Redesigning a nanobody against a helix-turn-helix protein

The surface this nanobody covers combines helices, loops and a strand near the C-terminus of its target, a DNA-binding helix-turn-helix protein from the Terrabacteria group. Every structure and every verdict on binding here comes from calculation, not experiment.

Target: MDVRNKIKQIRLQSLLSQQDFAKQINVSFCTVNRWENGKAIPNYKALSNIKDFCKKRGIAFDVDIIHVEESK

Starting nanobody: QVQLVESGGGLVQPGGSLRLSCAASGFTFSDYMMNWVRQPPGKGLEWVSGITDDGKKRVYADSVEGRFTIIRDNDKKMVYLQMTSLKTEDTAVYYCAKDSDSRDGGGVDLEYHEGQGTQVTVSS

Predicted starting complex, target first:
Amino acid sequence: MDVRNKIKQIRLQSLLSQQDFAKQINVSFCTVNRWENGKAIPNYKALSNIKDFCKKRGIAFDVDIIHVEESK
Amino acid sequence: QVQLVESGGGLVQPGGSLRLSCAASGFTFSDYMMNWVRQPPGKGLEWVSGITDDGKKRVYADSVEGRFTIIRDNDKKMVYLQMTSLKTEDTAVYYCAKDSDSRDGGGVDLEYHEGQGTQVTVSS
């Protein structure tokens, strides 16, 4: 499943508007709208926030984000 | 205007290595986090890796952590993905993409990059 369609599915499953979902995952309404219209995909910060949102609600989300690797 | 050209794909056996390249133009490259995304056959897009504008932070999807390394060269306006220990599930078309500017937040832009990418096929 395309990550953009999965995010819409998660939002609709949670009974949230794009605006309310955006608030829950700390992005703008415009960002969620762009994801669902195929103009963008979530970046890693947004993916991490969506993962946390799904964990709190018992929703399966298969994308795992690993490690910010800092160099000097 | 924005142009991202991927190369370096090919056919390799499991356990093999490849280095993908992305040449960027048409925007201020050093201002943006850059990303690799991929599309496996018959599946949707998935995010692979990202690197901050100054190159100090690199992030990876769990499925590729420890095997792939993202690198950028701001002087040459290049992004690279060094792939090692390749698996059949890494088979996909790979695209590089820039993050959206900070006012939109949260997105990897797709609207400037169409239909190219570089094919990686891992098969015995």

Numbering runs sequentially along each chain, without an antibody scheme. Each round is compared with the working design, the best so far.

1. What happens with K57Y and R58Y in CDR2 and D99Q in CDR3? Predicted affinity decreases, and the starting design stays. Binder K57 and R58 only graze the target around V68 and E69, while binder D99 hydrogen-bonds to target N43. The variant cannot be placed reliably, so its contacts offer no explanation.

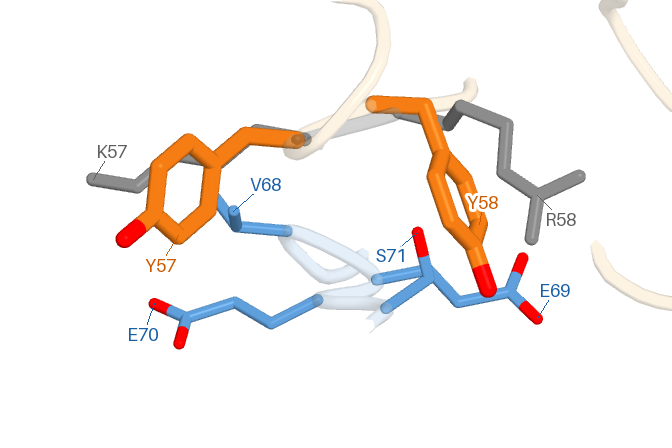
R58Y and K57Y, overlaid on the earlier pose near target V68 to S71, with old side chains gray, new ones orange and target residues blue. Only one of the repeated predictions is pictured each time, with dashes for its possible hydrogen bonds; the text follows the consensus of the predictions, so the two can differ.

2. How do R103D and L110F in CDR3 fare? The modelled interaction gets stronger, and both mutations enter the working design. Position 103 has no steady partner either way. F110 keeps leucine's backbone hydrogen bond to target K39 but loses its packing against K39 and A40. Elsewhere, binder L45 gains a hydrogen bond to target D2 and binder W47 meets target I66, so a shift in framework contacts may contribute.

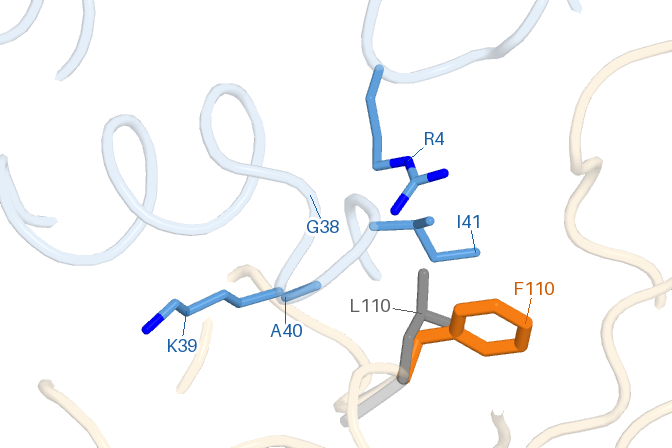
L110F beside target R4 and G38 to I41.

3. What follows from S100I, D103S and G106R in the same loop? They are strongly disfavored by the calculation and are dropped. Binder S100 and D103 make little contact, but the G106 backbone hydrogen-bonds to target W35 and N43. Arginine may be too large there, though the variant yields no dependable pose to check.

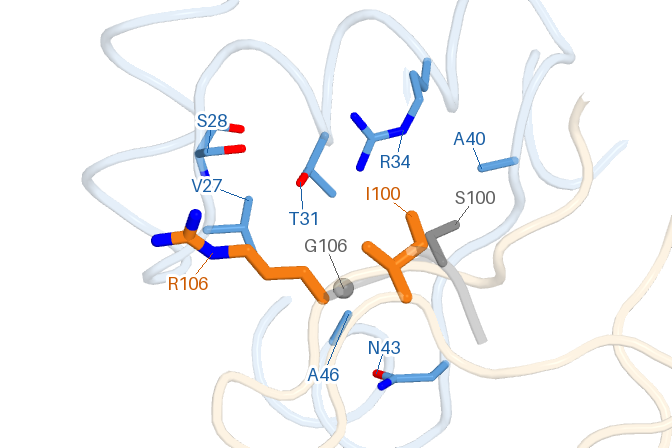
G106R and S100I near target T31, R34 and N43.

4. What about S100K with G107S? Predicted affinity is lower, and the pair is set aside. Serine 107 turns glycine's faint contacts into a hydrogen bond with target W35. However, lysine 100 brings positive charge near target R34, a plausible source of repulsion, and binder L45 loses its hydrogen bonds to target D2 and V3.

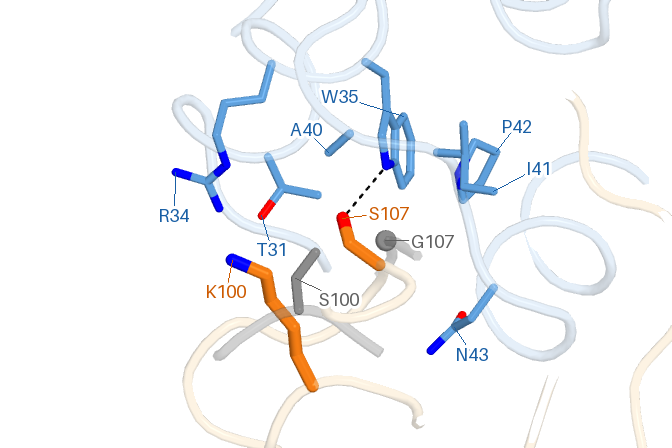
G107S and S100K near target R34 and W35.

5. How does G107S do alongside V108I and Y112D? Predicted affinity increases, and all three are carried forward. S107 again hydrogen-bonds to target W35. The larger I108 keeps valine's contacts with target I41 and N43 and also reaches P42. D112 forms a salt bridge with target R4, where tyrosine had no steady partner. Any of these could offset the loss of binder D109's salt bridge to target R34.

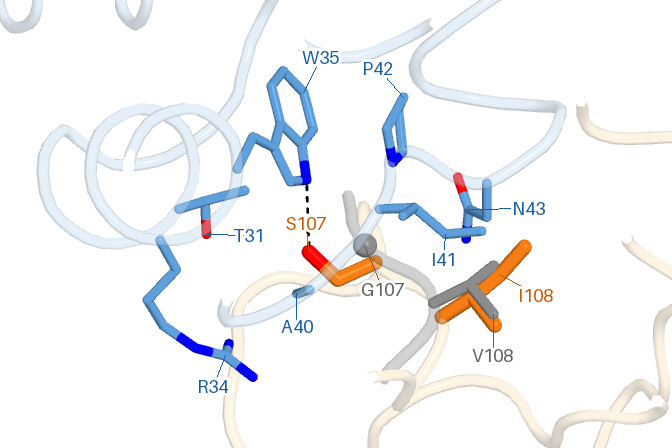
V108I and G107S beside target W35, I41, P42 and N43.

6. What do R58K, G106Q, D109Q and F110N do together? The modelled interaction gets much weaker, and none is kept. In the working design, binder R58, G106 and F110 make backbone hydrogen bonds with target E69, N43 and A40, respectively. No trustworthy pose emerges afterward. As in round 3, a long side chain at 106 is one suspect.

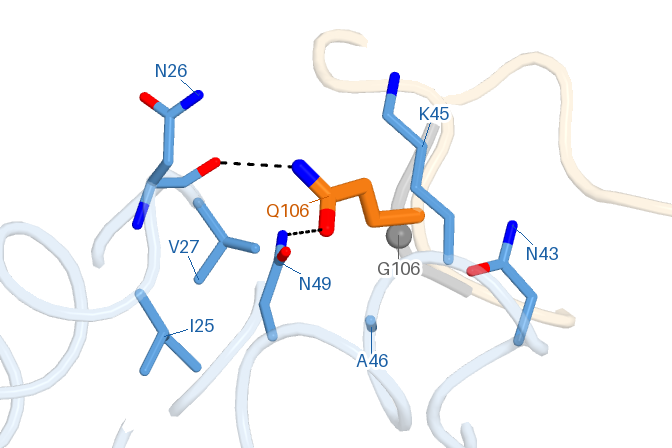
G106Q among target V27, N43, K45 and A46.

7. Where do K56D, D99G, S100D and D104E lead? Predicted affinity is lower, so the working design stands. Position 56 keeps its backbone bond to target S71, but glycine 99 gives up the hydrogen bond to target N43. Binder D104 hydrogen-bonds to target S28 and T31, whereas E104 merely brushes target N26 and V27. The charge is unchanged, which suggests that length matters here.

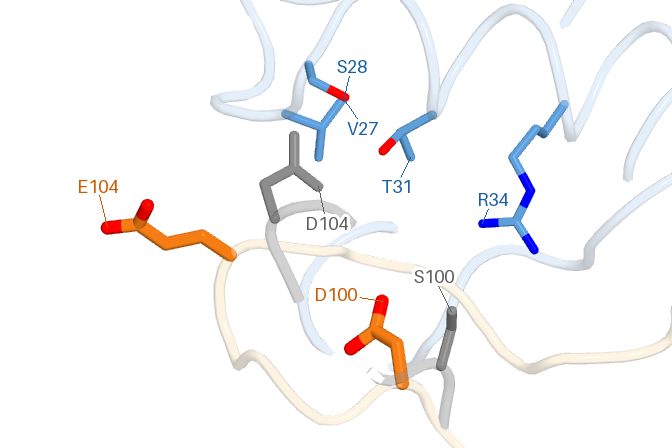
D104E and S100D near target V27, S28, T31 and R34.

8. What is the effect of D99L, G106K and D112Y? Predicted affinity decreases sharply, and the set is discarded. The mutations remove the aspartates that engage target N43 and R4 and put another long side chain at 106. Without a credible pose, these possible costs remain guesses.

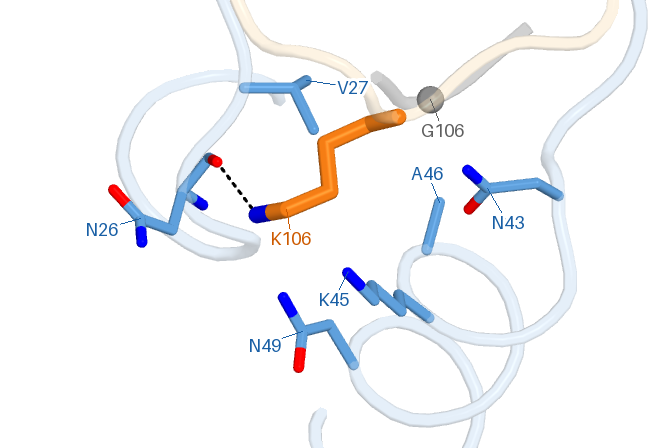
G106K near target V27, N43, K45 and A46.

9. How does the design respond to K57F, R58K and D104G? The combination is disfavored by the calculation and left behind. F57 rests against target E70 instead of V68, and K58 retains the backbone bond to target E69. Glycine 104 loses aspartate's hold on target V27, S28 and T31, the likeliest cost given round 7.

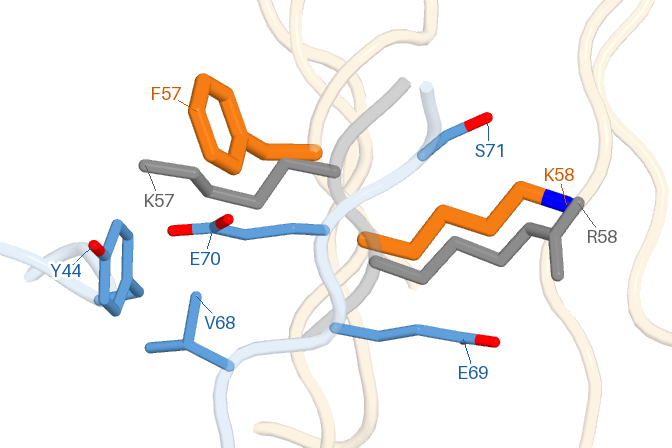
R58K and K57F beside target Y44 and V68 to S71.

10. What comes of T52K, K56F, R58K and G106S? Predicted affinity is higher, and all four join the working design. Position 52 has no steady contact, and the backbone bonds of 56 and 58 shift from target S71 and E69 to E70 and V68. K58 also forms a salt bridge with target E70, a good match for this acidic tail. S106 preserves the backbone bond to target N43, suggesting that a small side chain fits. No single mutation can take the credit.

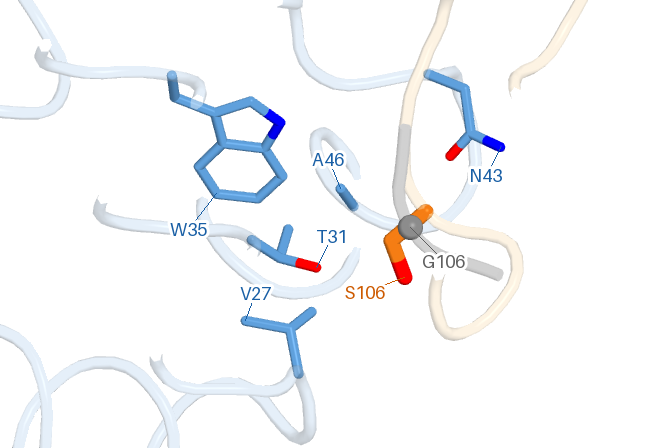
G106S among target V27, T31, W35, N43 and A46.

11. What if K57V accompanies the reversions S106G, S107G and F110L? The modelled interaction gets far weaker, and the working design is unchanged. V57 loses lysine's hydrogen bond and packing with target Y44, and G107 loses the hydrogen bond to target W35. L110 settles against target K39 to I41, which phenylalanine only skims, but binder L45 loses its contacts with target D2, V3 and I41.

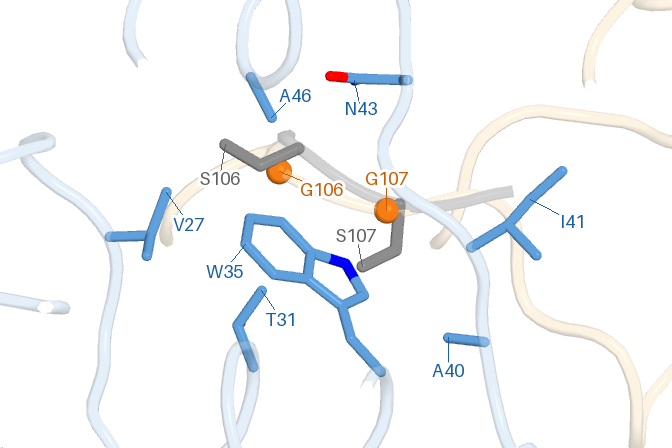
S106G and S107G near target W35, I41 and N43.

12. How do S107H and I108V compare with the working design? Predicted affinity is much lower, and neither is retained. Histidine lies against target W35 and A40 in place of serine's hydrogen bond, while valine gives up packing with target I41 and P42. This stretch of CDR3 appears sensitive to side-chain size.

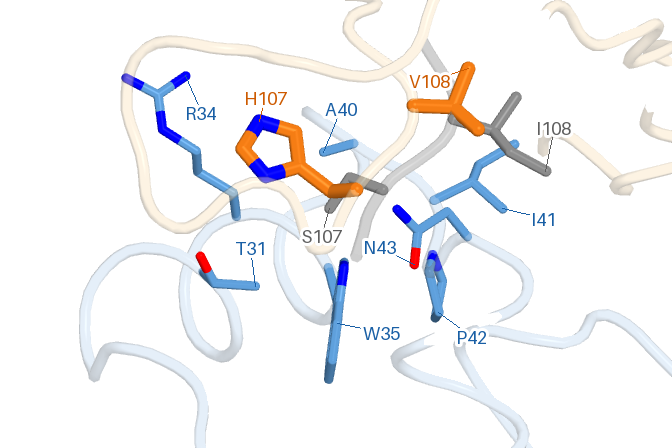
S107H and I108V beside target W35 and A40 to N43.

13. What do two glutamates, D103E and S106E, bring? The calculation strongly disfavors the pair, and it is dropped. Position 103 loses only glancing contacts. E106 keeps the backbone bond to target N43 and presses against target V27 and A46, while binder D104 loses its packing with V27. The longer side chain may crowd its neighbor.

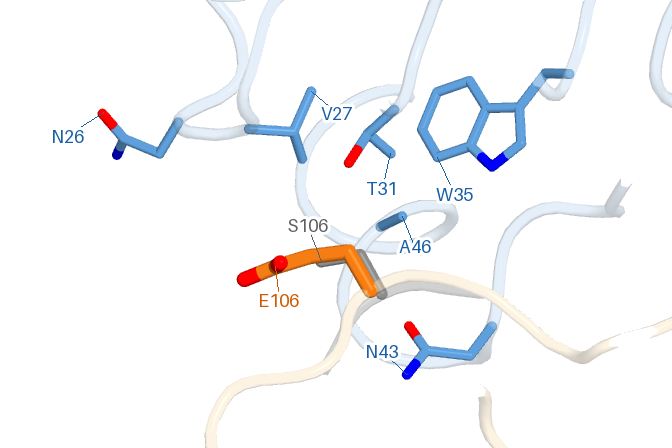
S106E near target V27, N43 and A46.

14. What happens on reverting with F56K and F110L? Predicted affinity decreases steeply, so both phenylalanines stay. The backbone bond at 56 moves from target E70 to S71, and L110 again lies against target K39 to I41. Meanwhile, binder L45 loses contacts with target D2 and I41, and binder D112 loses its salt bridge to target R4. Together with rounds 2 and 11, this suggests that F110 acts indirectly, through how the nanobody sits.

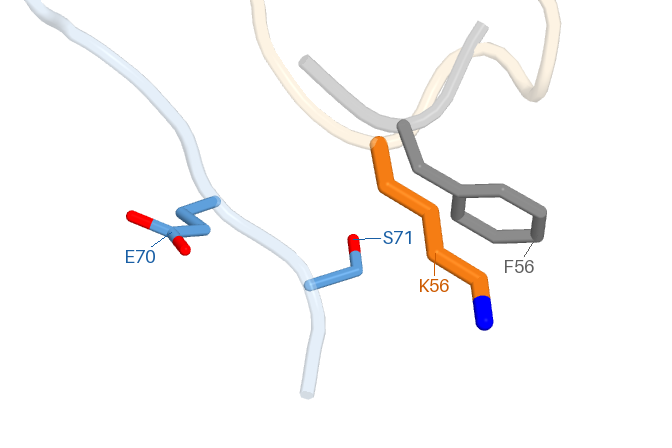
F56K beside target E70 and S71.

15. How do M33F, V59L and D99T turn out? The modelled interaction gets much weaker, and they are not adopted. Positions 33 and 59 still lean on target Y44, and 59 on target H67 too. Threonine 99 lacks aspartate's hydrogen bond to target N43, and binder L45 and D112 lose the same contacts as in round 14. Either the missing bond or the added bulk could be responsible.

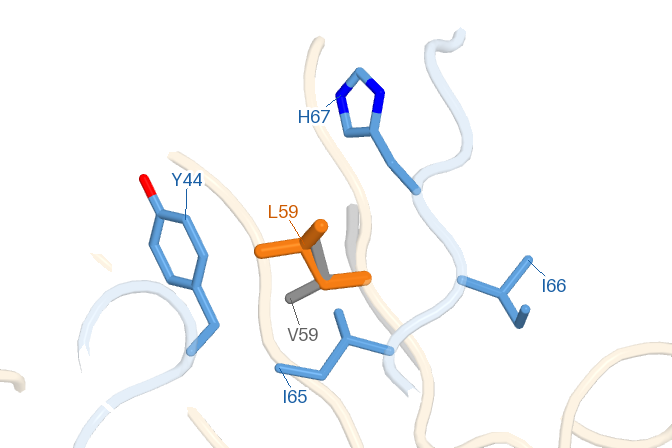
V59L near target Y44, I65, I66 and H67.

16. What does I108V do when paired with E111Y? Predicted affinity is lower, and the working design holds. Valine again falls short of target P42, and binder L45 loses its packing with target I41. Binder E111 lies against target K39, which tyrosine only grazes, and losing negative charge beside that lysine may also matter.

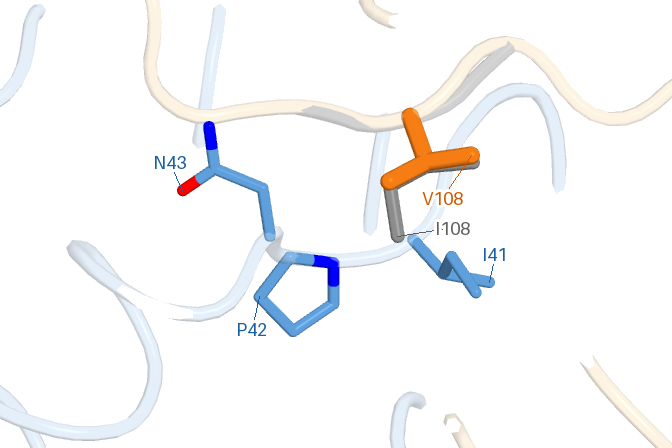
I108V beside target I41, P42 and N43.

The best design overall comes from round 10 and carries T52K, K56F, R58K, R103D, G106S, G107S, V108I, L110F and Y112D. Its predicted affinity is far higher than the starting design's, and its interface is modelled with moderate confidence.

Final nanobody: QVQLVESGGGLVQPGGSLRLSCAASGFTFSDYMMNWVRQPPGKGLEWVSGIKDDGFKKVYADSVEGRFTIIRDNDKKMVYLQMTSLKTEDTAVYYCAKDSDSDDGSSIDFEDHEGQGTQVTVSS

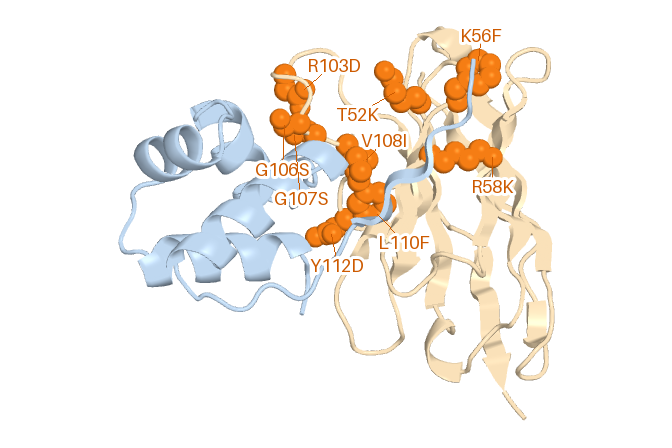
The final complex, with the target pale blue, the binder pale orange and side chains that differ from the start as orange spheres.

Because mutations always come in groups, what this target wants at each position is an inference. The predictions favor a CDR3 whose backbone pairs with target I41 and N43. Along that loop they favor aspartate at 99 for target N43, aspartate at 104 for target S28 and T31, a small residue at 106, serine at 107 for target W35, and isoleucine at 108 to reach target P42. Acidic binder residues at 109, 111 and 112 complement target R34, K39 and R4.

Outside CDR3, the favored arrangement gathers binder M33, W47, K57 and V59 around target Y44 and seats binder L45 against target I41 and the N-terminus. Binder residues 56 to 62 pair their backbone with the target's C-terminal stretch, where binder K58 meets target E70.

The predictions disfavor designs with long side chains at 106, positive charge near target R34, or replacements for binder D99 and D104. They also favor designs with phenylalanine over leucine at 110, despite leucine's closer packing, so a mutation is best judged across the whole interface.